# Recognition of a DUF2383 domain-containing protein by a nanobody

The target was a DUF2383 domain-containing protein from Rhodobacterales.

Target sequence: MSQRLNNLNTIVAVLKSGAEFYRKASRATGKTELESLFIEHAELREKVAVELSELIDEAGHEPAEASTVEQGRAHLTRIGTIFNDRDDTLVSGLEEHEDRTLAAFREAIQHRDNERDKPMLESYMQMFQHSHDKMRALKQAA

Starting nanobody, numbered sequentially along the chain: EVQLVESGGGVVQPGGSLRLSCVASRIIKRIFAMAWYRQTPGNQRDWLATIAVGNYTRYADSVKGRFTVSRDNAKNTVYLQMNSLRPEDTALYYCRDLRRDYWGQGTLVTVSS

Predicted starting complex, target first:
């Protein structure tokens, strides 16, 4: 598999794990507005993961599954809800996951082998940054 | 074979408006991320606007506030509404499918008195 496709597959893995994390958080929160926001964020990640997975599959390679490293971090966040404020712990873990998701996009955008992908990846990265700003604003209003 | 077909270009006076269309062929089942570019002779294509999944839009500073990108998924079409046109907007306008890197052949916009 080319480095171009490896970089796209890294993004697929973090998007899939992020969607899982958001869906689990939506079931764990006690606040209706957070539940709705978390579902919206999960759906967005799923849609982009599907699009990128189609490119990888069309090139004759297997699209990545969810990142096991990120699944582990999400598990530790859920354990943290036992000892700390639940929604603050969930939002903090999700924001950290989003930072690593944006980092995966930046790494691919800067890579020479992904030059043809750059306009698409920049658009998705801006979309996820906008969604993150919405979540940050909601947290701050609490 | 992939076809993106731009249309709606023409001659318009400064301050006028045009709406460009980009119709995607049957190979593009639905629009995910599409962009508009323009090109003047002797120059590279300049990015103008993108519409992505979730109807998220971005604009180059040179057209922000004057141009609006939108889409109609039922018609598999992306639009560029261009308002307050200036002579420097004269160019060949292209749409681009960002997912598969397909380009249309362009539609000419001329802004002159």
């Amino acid at each position: 598999m080319s480095q171009r496709l490896n970089n796209l597959n890294t993004i697929v893995a973090v998007l899939k794990s992020g969607a899982e994390f958001y869906r689990k958080a939506s079931r764990a929160t006690g606040k209706t507005e957070l539940e709705s926001l978390f579902i919206e964020h999960a759906e967005l990640r799923e849609k982009v993961a599907v699009e990128l997975s189609e490119l990888i599959d069309e090139a004759g390679h297997e699209p990545a599954e969810a990142s096991t490293v990120e699944q582990g971090r999400a598990h530790l966040t859920r354990i943290g809800t036992i000892f700390n404020d639940r929604d603050d712990t969930l939002v903090s873990g999700l924001e950290e996951h989003e930072d690593r998701t944006l980092a995966a996009f930046r790494e691919a955008i800067q890579h020479r082998d992904n030059e043809r992908d750059k306009p698409m990846l920049e658009s998705y990265m801006q979309m996820f940054q906008h969604s993150h700003d919405k979540m940050r604003a909601l947290k701050q209003a609490a | 074979e992939v076809q993106l077909v731009e249309s709606g270009g023409g001659v318009v006076q400064p301050g006028g408006s045009l709406r460009l269309s980009c119709v995607a062929s049957r190979i593009i089942k639905r629009i995910f991320a599409m962009a508009w570019y323009r090109q003047t002779p002797g120059n590279q294509r300049d990015w103008l606007a993108t519409i992505a999944v979730g109807n998220y839009t971005r604009y180059a500073d040179s057209v922000k506030g004057r141009f609006t990108v939108s889409r109609d998924n039922a018609k598999n079409t992306v639009y560029l509404q261009m308002n307050s046109l200036r002579p420097e907007d004269t160019a060949l306008y292209y749409c681009r499918d960002l997912r598969r890197d397909y380009w249309g052949q362009g539609t000419l916009v001329t802004v002159s008195s």

Nothing was measured here; all structures and effects on binding were computed predictions.

## 1. p.Ala33Gly/p.Tyr56Ser

If the binder took on p.Ala33Gly/p.Tyr56Ser, its engagement with the target was predicted to be impaired. The mutations removed a methyl group from CDR1 and an aromatic ring from CDR2. Neither the starting nanobody nor this variant could be placed reliably on the target, so contacts could not explain the difference. The starting design remained the baseline.

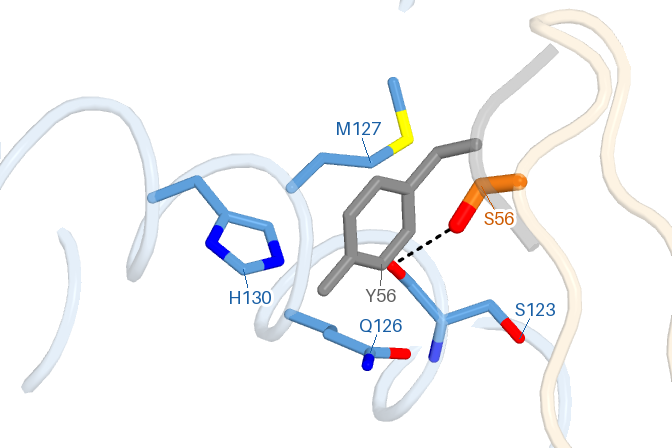
The p.Tyr56Ser site is shown with the old side chain in gray, the new one in orange, and target Ser123, Gln126, Met127 and His130 in blue. Each close-up shows one of several predicted models, with close polar atoms joined by dashes; a bond that most other predictions lack is treated as absent in the text.

## 2. p.Arg58Gln/p.Arg99Ser

With p.Arg58Gln/p.Arg99Ser, the modelled binder appeared to bind the target far more tightly. A well-defined pose emerged, in which Gln58 of CDR2 lay against target Ser123 and Gln126, hydrogen bonding to both side chains and to the backbone of Ser123. Ser99 of CDR3 rested on target Leu55.

The long, charged arginines may have been difficult to accommodate, although the effect of either replacement alone was unknown. Both mutations entered the baseline.

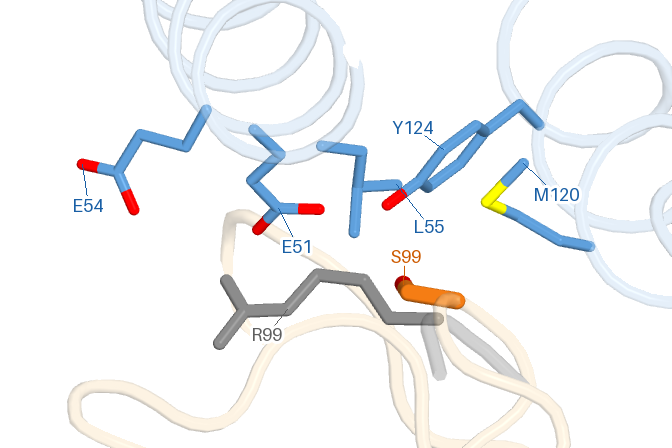
The p.Arg99Ser site is shown with target Glu51, Glu54, Leu55, Met120 and Tyr124.

## 3. p.Phe32Tyr/p.Leu98Asn

With p.Phe32Tyr/p.Leu98Asn, predicted binding weakened. In CDR1, Tyr32 kept the phenylalanine's contacts with target Glu51 and Glu54, reached Leu55 and formed a hydrogen bond to Glu54. Binder Ala33 also settled against target Met120. In CDR3, Asn98 met target Pro119 and Met120, as leucine had.

Placing an amide against these nonpolar side chains may have cost more than the added contacts returned, but the mutations were not tested separately. The baseline was retained.

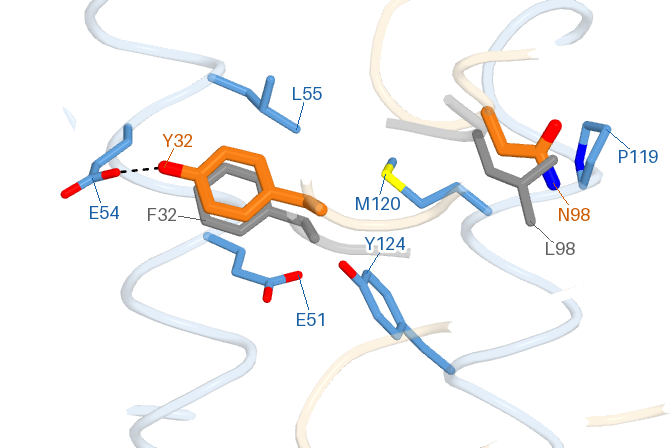
The p.Phe32Tyr/p.Leu98Asn sites appear with target Glu51, Glu54, Leu55, Pro119, Met120 and Tyr124.

## 4. p.Ala33Thr

The p.Ala33Thr variant's affinity for the target was estimated to be higher than that of the baseline. Ala33 of CDR1 had only grazed target Glu51, Met120 and Tyr124, whereas threonine formed a hydrogen bond to Tyr124. A small side chain bearing a hydroxyl apparently suited this partly polar site, enough to outweigh the loss of packing between binder Ala52 and the same tyrosine. Thr33 was carried forward.

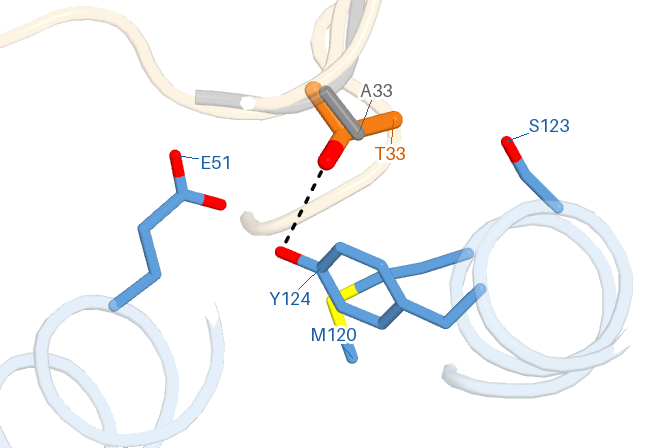
The p.Ala33Thr site is drawn among target Glu51, Met120, Ser123 and Tyr124.

## 5. p.Thr33Asp/p.Arg100Tyr

In the p.Thr33Asp/p.Arg100Tyr variant, the binder's computed hold on the target was far weaker. In the baseline, Thr33 had bonded to target Tyr124, while Arg100 of CDR3 had lain against target Leu55, formed a salt bridge with Glu58 and made a backbone hydrogen bond to Arg116. The variant no longer adopted a dependable pose.

Removing a positive charge and adding a negative one probably disfavored approach to the target's glutamates, though either mutation could have dominated. Neither was kept.

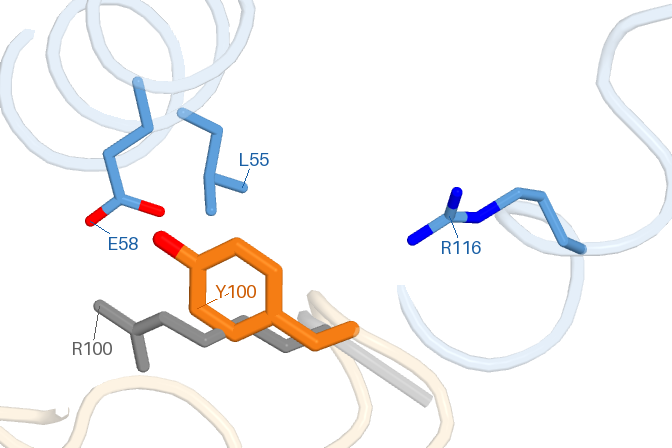
The p.Arg100Tyr site is shown with target Leu55, Glu58 and Arg116, with the variant superimposed on the earlier design's pose.

## 6. p.Thr33Asn/p.Gln58His

With p.Thr33Asn/p.Gln58His, the binder was expected to bind about as tightly as the baseline. Binder Asn33 exchanged the hydrogen bond to target Tyr124 for packing, and bonded instead to target Ser123 and the backbone of Met120. Binder His58 stayed against target Gln126 but lost the glutamine's hydrogen bonds. New polar contacts at one position may have offset losses at the other. The baseline did not change.

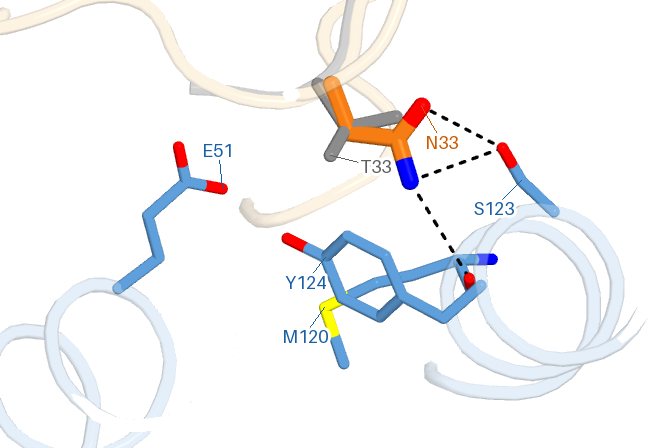
The p.Thr33Asn site appears with target Glu51, Met120, Ser123 and Tyr124.

## 7. p.Tyr56Ser/p.Arg100Asn

If the binder took on p.Tyr56Ser/p.Arg100Asn, its engagement was predicted to be severely impaired. Serine removed the binder ring that had rested on target Met127, and the short, neutral asparagine could not reproduce the salt bridge to target Glu58. No reliable pose remained.

As in variant 5, loss of the pose accompanied loss of binder Arg100. This suggested an anchoring role, although a second mutation was present each time. The pair was discarded.

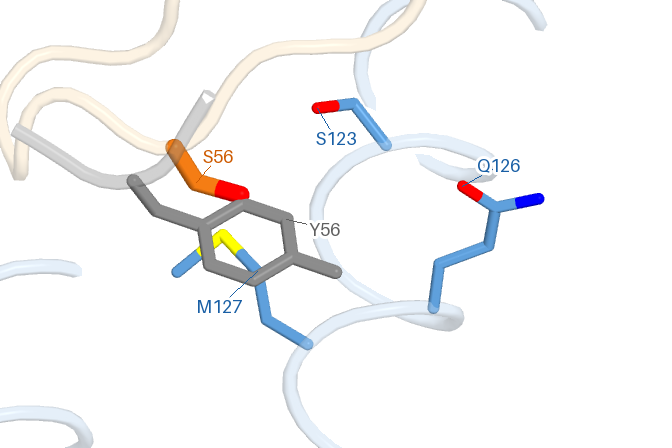
The p.Tyr56Ser site is drawn with target Ser123, Gln126 and Met127.

## 8. p.Thr33Pro/p.Gln58His

With p.Thr33Pro/p.Gln58His, the modelled binder appeared to bind less tightly. Binder Pro33 touched target Tyr124 without hydrogen bonding to it. Binder His58 lay against target Ser123 and Gln126 but bonded only to the latter. Packing was also lost between binder Phe32 and target Leu55, and between binder Val53 and target Glu51.

Because His58 had been tolerated alongside Asn33, proline was the likelier cause, since it offers no hydrogen bond donor and constrains the backbone. The baseline stood.

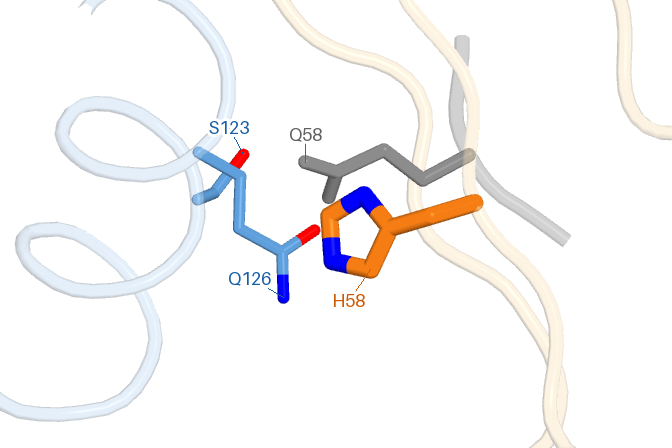
The p.Gln58His site is shown beside target Ser123 and Gln126.

## 9. p.Val53Pro

With p.Val53Pro, predicted binding held roughly steady. Val53 of CDR2 had contacted target Lys47, Glu51 and Met127. Proline kept Lys47 and traded the others for Tyr124, while binder Thr33 gained a hydrogen bond to target Glu51. The site seemed to accept either compact nonpolar residue, and valine stayed in the baseline.

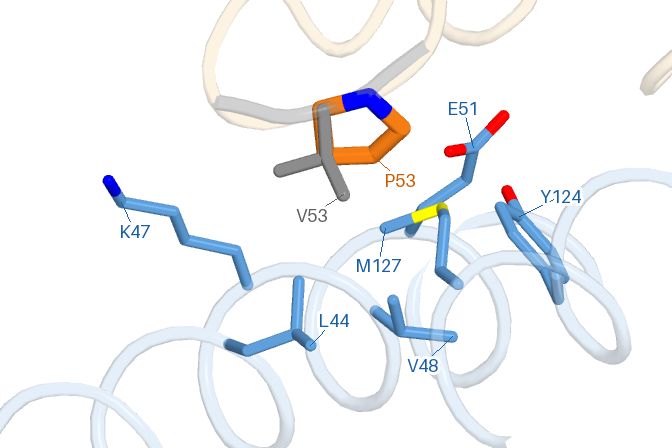
The p.Val53Pro site appears with target Leu44, Lys47, Val48, Glu51, Tyr124 and Met127.

## 10. p.Tyr56Phe

The p.Tyr56Phe variant's affinity was estimated to be close to that of the baseline. Binder Phe56 preserved the contact with target Met127 and also met Gln126. Aromatic rings commonly associate with methionine, and the result suggested that the tyrosine hydroxyl contributed little here. Tyr56 was retained.

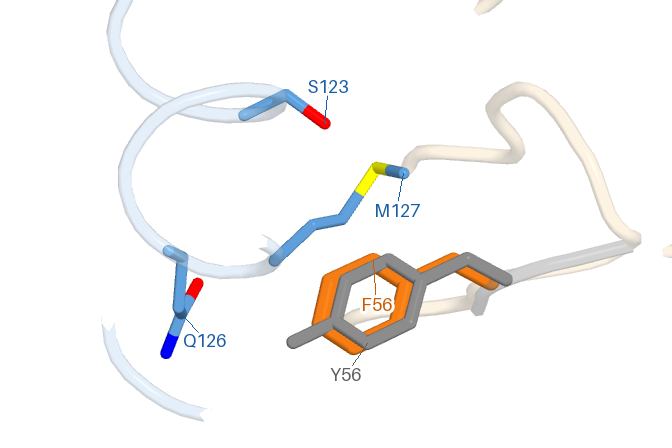
The p.Tyr56Phe site is drawn with target Ser123, Gln126 and Met127.

## 11. p.Leu98Ile

In the p.Leu98Ile variant, the binder's predicted hold on the target was much weaker. Both isomers lay against target Pro119 and Met120, so the contacts did not explain the large decline. Isoleucine branches closer to the backbone and may have fitted the CDR3 loop less comfortably, despite similar size and hydrophobicity. Leucine stayed.

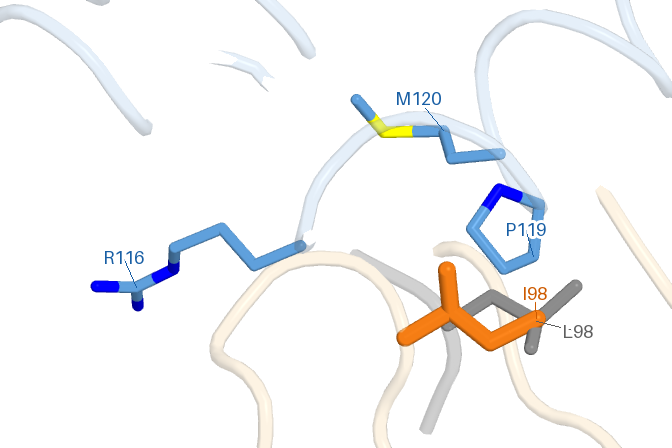
The p.Leu98Ile site is shown with target Arg116, Pro119 and Met120.

## 12. p.Arg96Tyr

With p.Arg96Tyr, the binder was expected to bind far less tightly. Arginine and tyrosine alike only brushed target Pro119, leaving the result unexplained by direct contact. At the base of CDR3, Arg96 may have supported the loop's shape or supplied a useful positive charge. It remained in the baseline.

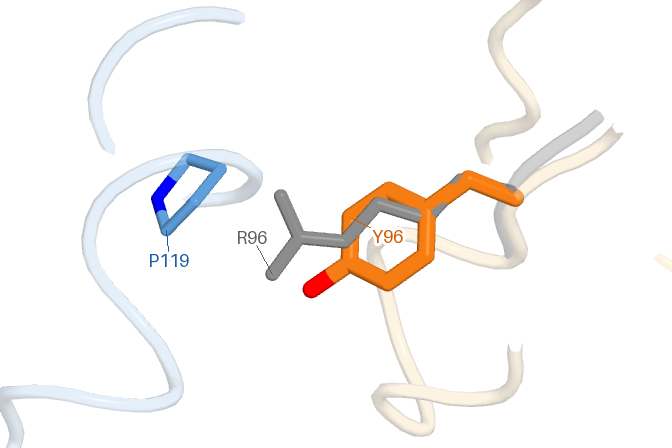
The p.Arg96Tyr site appears with target Pro119.

## 13. p.Tyr56Gln

If the binder took on p.Tyr56Gln, its engagement was predicted to be impaired. Glutamine still reached target Met127, while target Glu51 gained a hydrogen bond from binder Thr33 and lost its packing with binder Val53. Given the tolerance for phenylalanine, a flexible polar side chain seemed a poor substitute for a broad aromatic face. The mutation was dropped.

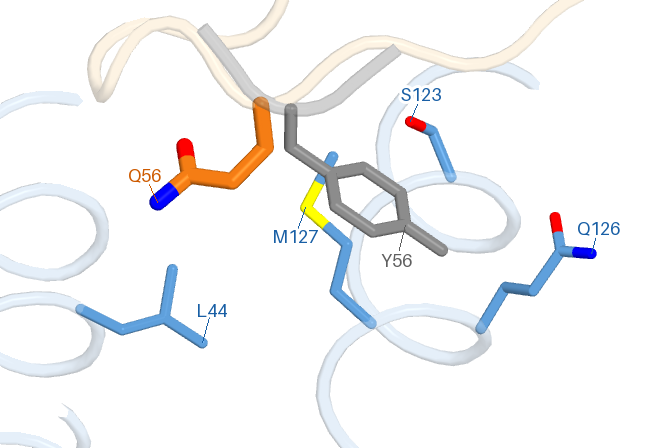
The p.Tyr56Gln site is drawn with target Leu44, Ser123, Gln126 and Met127.

## 14. p.Phe32Tyr/p.Ala52Asn

With p.Phe32Tyr/p.Ala52Asn, the modelled binder appeared to bind more tightly. Binder Tyr32 gave up target Leu55 but stayed against Glu51 and Glu54, adding a hydrogen bond to Glu54. In CDR2, Ala52 had scarcely reached target Ser123, Tyr124 and Met127, whereas asparagine bonded to Ser123 and rested on Tyr124.

Neighboring contacts changed too. Binder Thr33 gained a hydrogen bond to target Glu51 and packing with Met120, while binder Val53 lost contact with target Glu51 and made a backbone hydrogen bond to Tyr124. The wider polar network plausibly explained the gain, though neither mutation could be credited alone. The result also strengthened the suspicion that Asn98 had been the liability in variant 3. This variant became the baseline.

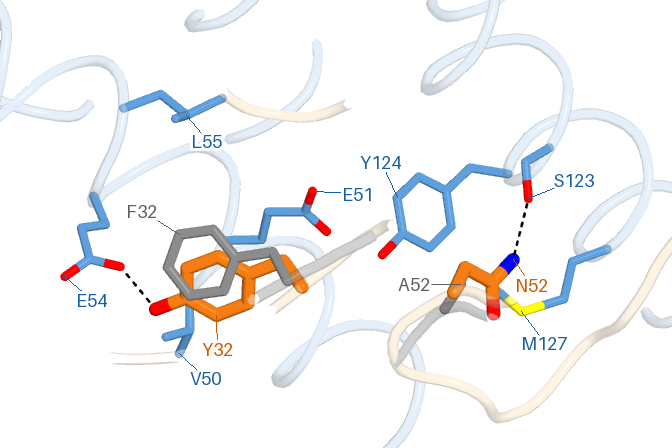
The p.Phe32Tyr/p.Ala52Asn sites are shown with target residues including Glu51, Glu54, Ser123 and Tyr124.

## 15. p.Tyr32His/p.Asn52Val

With p.Tyr32His/p.Asn52Val, computed binding held about steady. Binder His32 preserved the packing with target Glu51 and the hydrogen bond to Glu54. Binder Val52 lost the bond to target Ser123 but lay against Tyr124 and Met127.

Elsewhere, binder Thr33 and Val53 lost their hydrogen bonds to target Tyr124, and Thr33 withdrew from target Met120. In return, binder Arg30 met target Glu54, binder Thr33 made a backbone hydrogen bond to target Glu51, and binder Gln58 bonded to the backbone of target Ser123. These exchanges apparently balanced, and the baseline was kept.

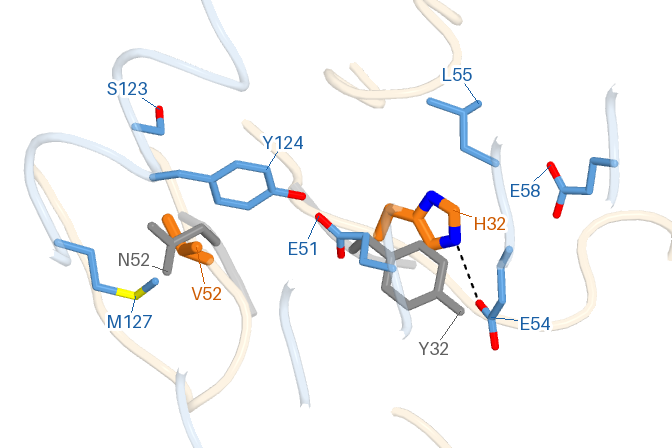
The p.Tyr32His/p.Asn52Val sites appear with target residues including Glu51, Glu54, Ser123, Tyr124 and Met127.

## 16. p.Leu98Ile

The p.Leu98Ile variant's affinity, now in the presence of binder Tyr32 and Asn52, was estimated to be lower than that of the baseline. Leucine had contacted target Pro119, while isoleucine reached Met120 as well, and binder Thr33 gained a backbone hydrogen bond to target Glu51. The added contacts did not account for the decline, which again hinted at a requirement for leucine's shape. The mutation was not adopted.

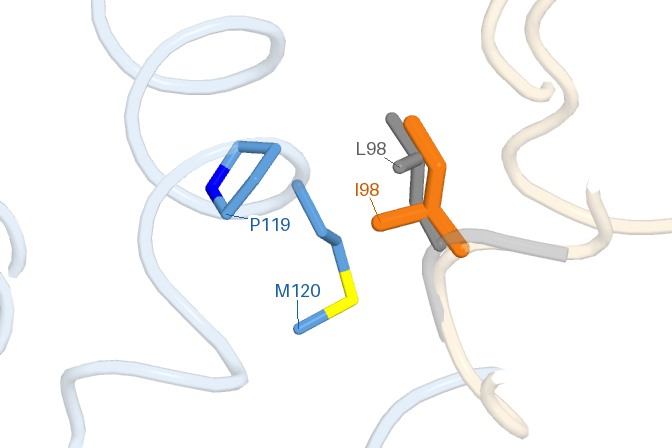
The p.Leu98Ile site is drawn beside target Pro119 and Met120.

## 17. p.Thr33Phe/p.Leu98Met

In the p.Thr33Phe/p.Leu98Met variant, the binder's predicted hold on the target was weaker. Binder Phe33 spread over target Pro119, Met120 and Ser123 but forfeited the threonine's hydrogen bonds to Glu51 and Tyr124. Binder Met98 met target Pro119, as leucine had. The lost polar contacts offered one explanation, although position 98 had already proved sensitive to conservative change. Neither mutation was kept.

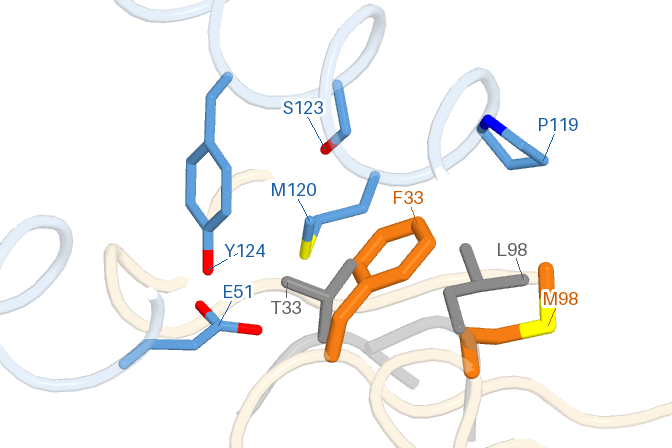
The p.Thr33Phe/p.Leu98Met sites are shown with target Glu51, Pro119, Met120, Ser123 and Tyr124.

## The final design

Variant 14 was the best overall, carrying p.Phe32Tyr/p.Ala33Thr/p.Ala52Asn/p.Arg58Gln/p.Arg99Ser relative to the start. Its predicted binding was far better than that of the starting nanobody, and its interface was modelled with confidence.

Final sequence: EVQLVESGGGVVQPGGSLRLSCVASRIIKRIYTMAWYRQTPGNQRDWLATINVGNYTQYADSVKGRFTVSRDNAKNTVYLQMNSLRPEDTALYYCRDLSRDYWGQGTLVTVSS

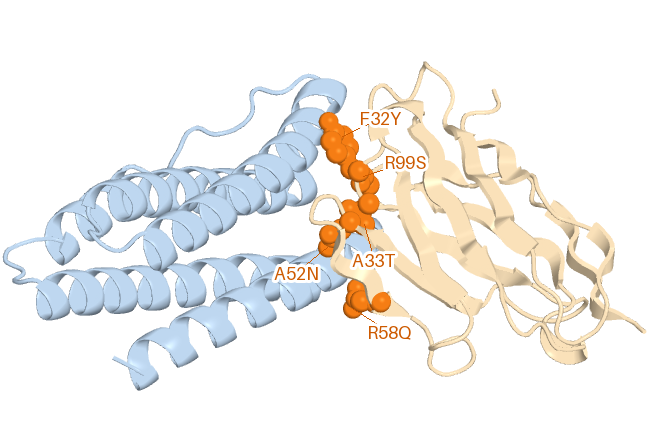
The final complex is shown with the target in pale blue, the binder in pale orange and the side chains that differ from the start as orange spheres.

## What the target asked of a binder

The predictions favored a binder that matched both parts of a helical surface: an acidic stretch bearing Glu51, Glu54 and Glu58, and a mixed polar and nonpolar stretch from Arg116 to Met127. Facing the acidic stretch, they favored a hydrogen bonding ring, tyrosine or histidine, at binder position 32, and arginine at 100, which in the final design formed salt bridges with target Glu54 and Glu58. A small, neutral polar residue suited binder position 33, where threonine linked target Glu51 and Tyr124 and gave the only gain traced to a single mutation.

Along the other stretch, the predictions favored leucine at binder position 98 against target Pro119, and an aromatic ring at 56 against target Met127. Binder Gln58 and Ser99, which finally bonded to target Gln126 and Glu51 respectively, were together much preferred to arginines. Binder positions 52 and 53 were more permissive: the former accepted asparagine or, alongside His32, valine, and the latter valine or proline.

The predictions argued against isoleucine at binder position 98, loss of the ring at 56, and tyrosine in place of Arg96, however slight that arginine's contact. On the less certain evidence of paired mutations, they also disfavored replacing Arg100, putting asparagine or methionine at 98, and putting glycine, aspartate, proline or phenylalanine at 33.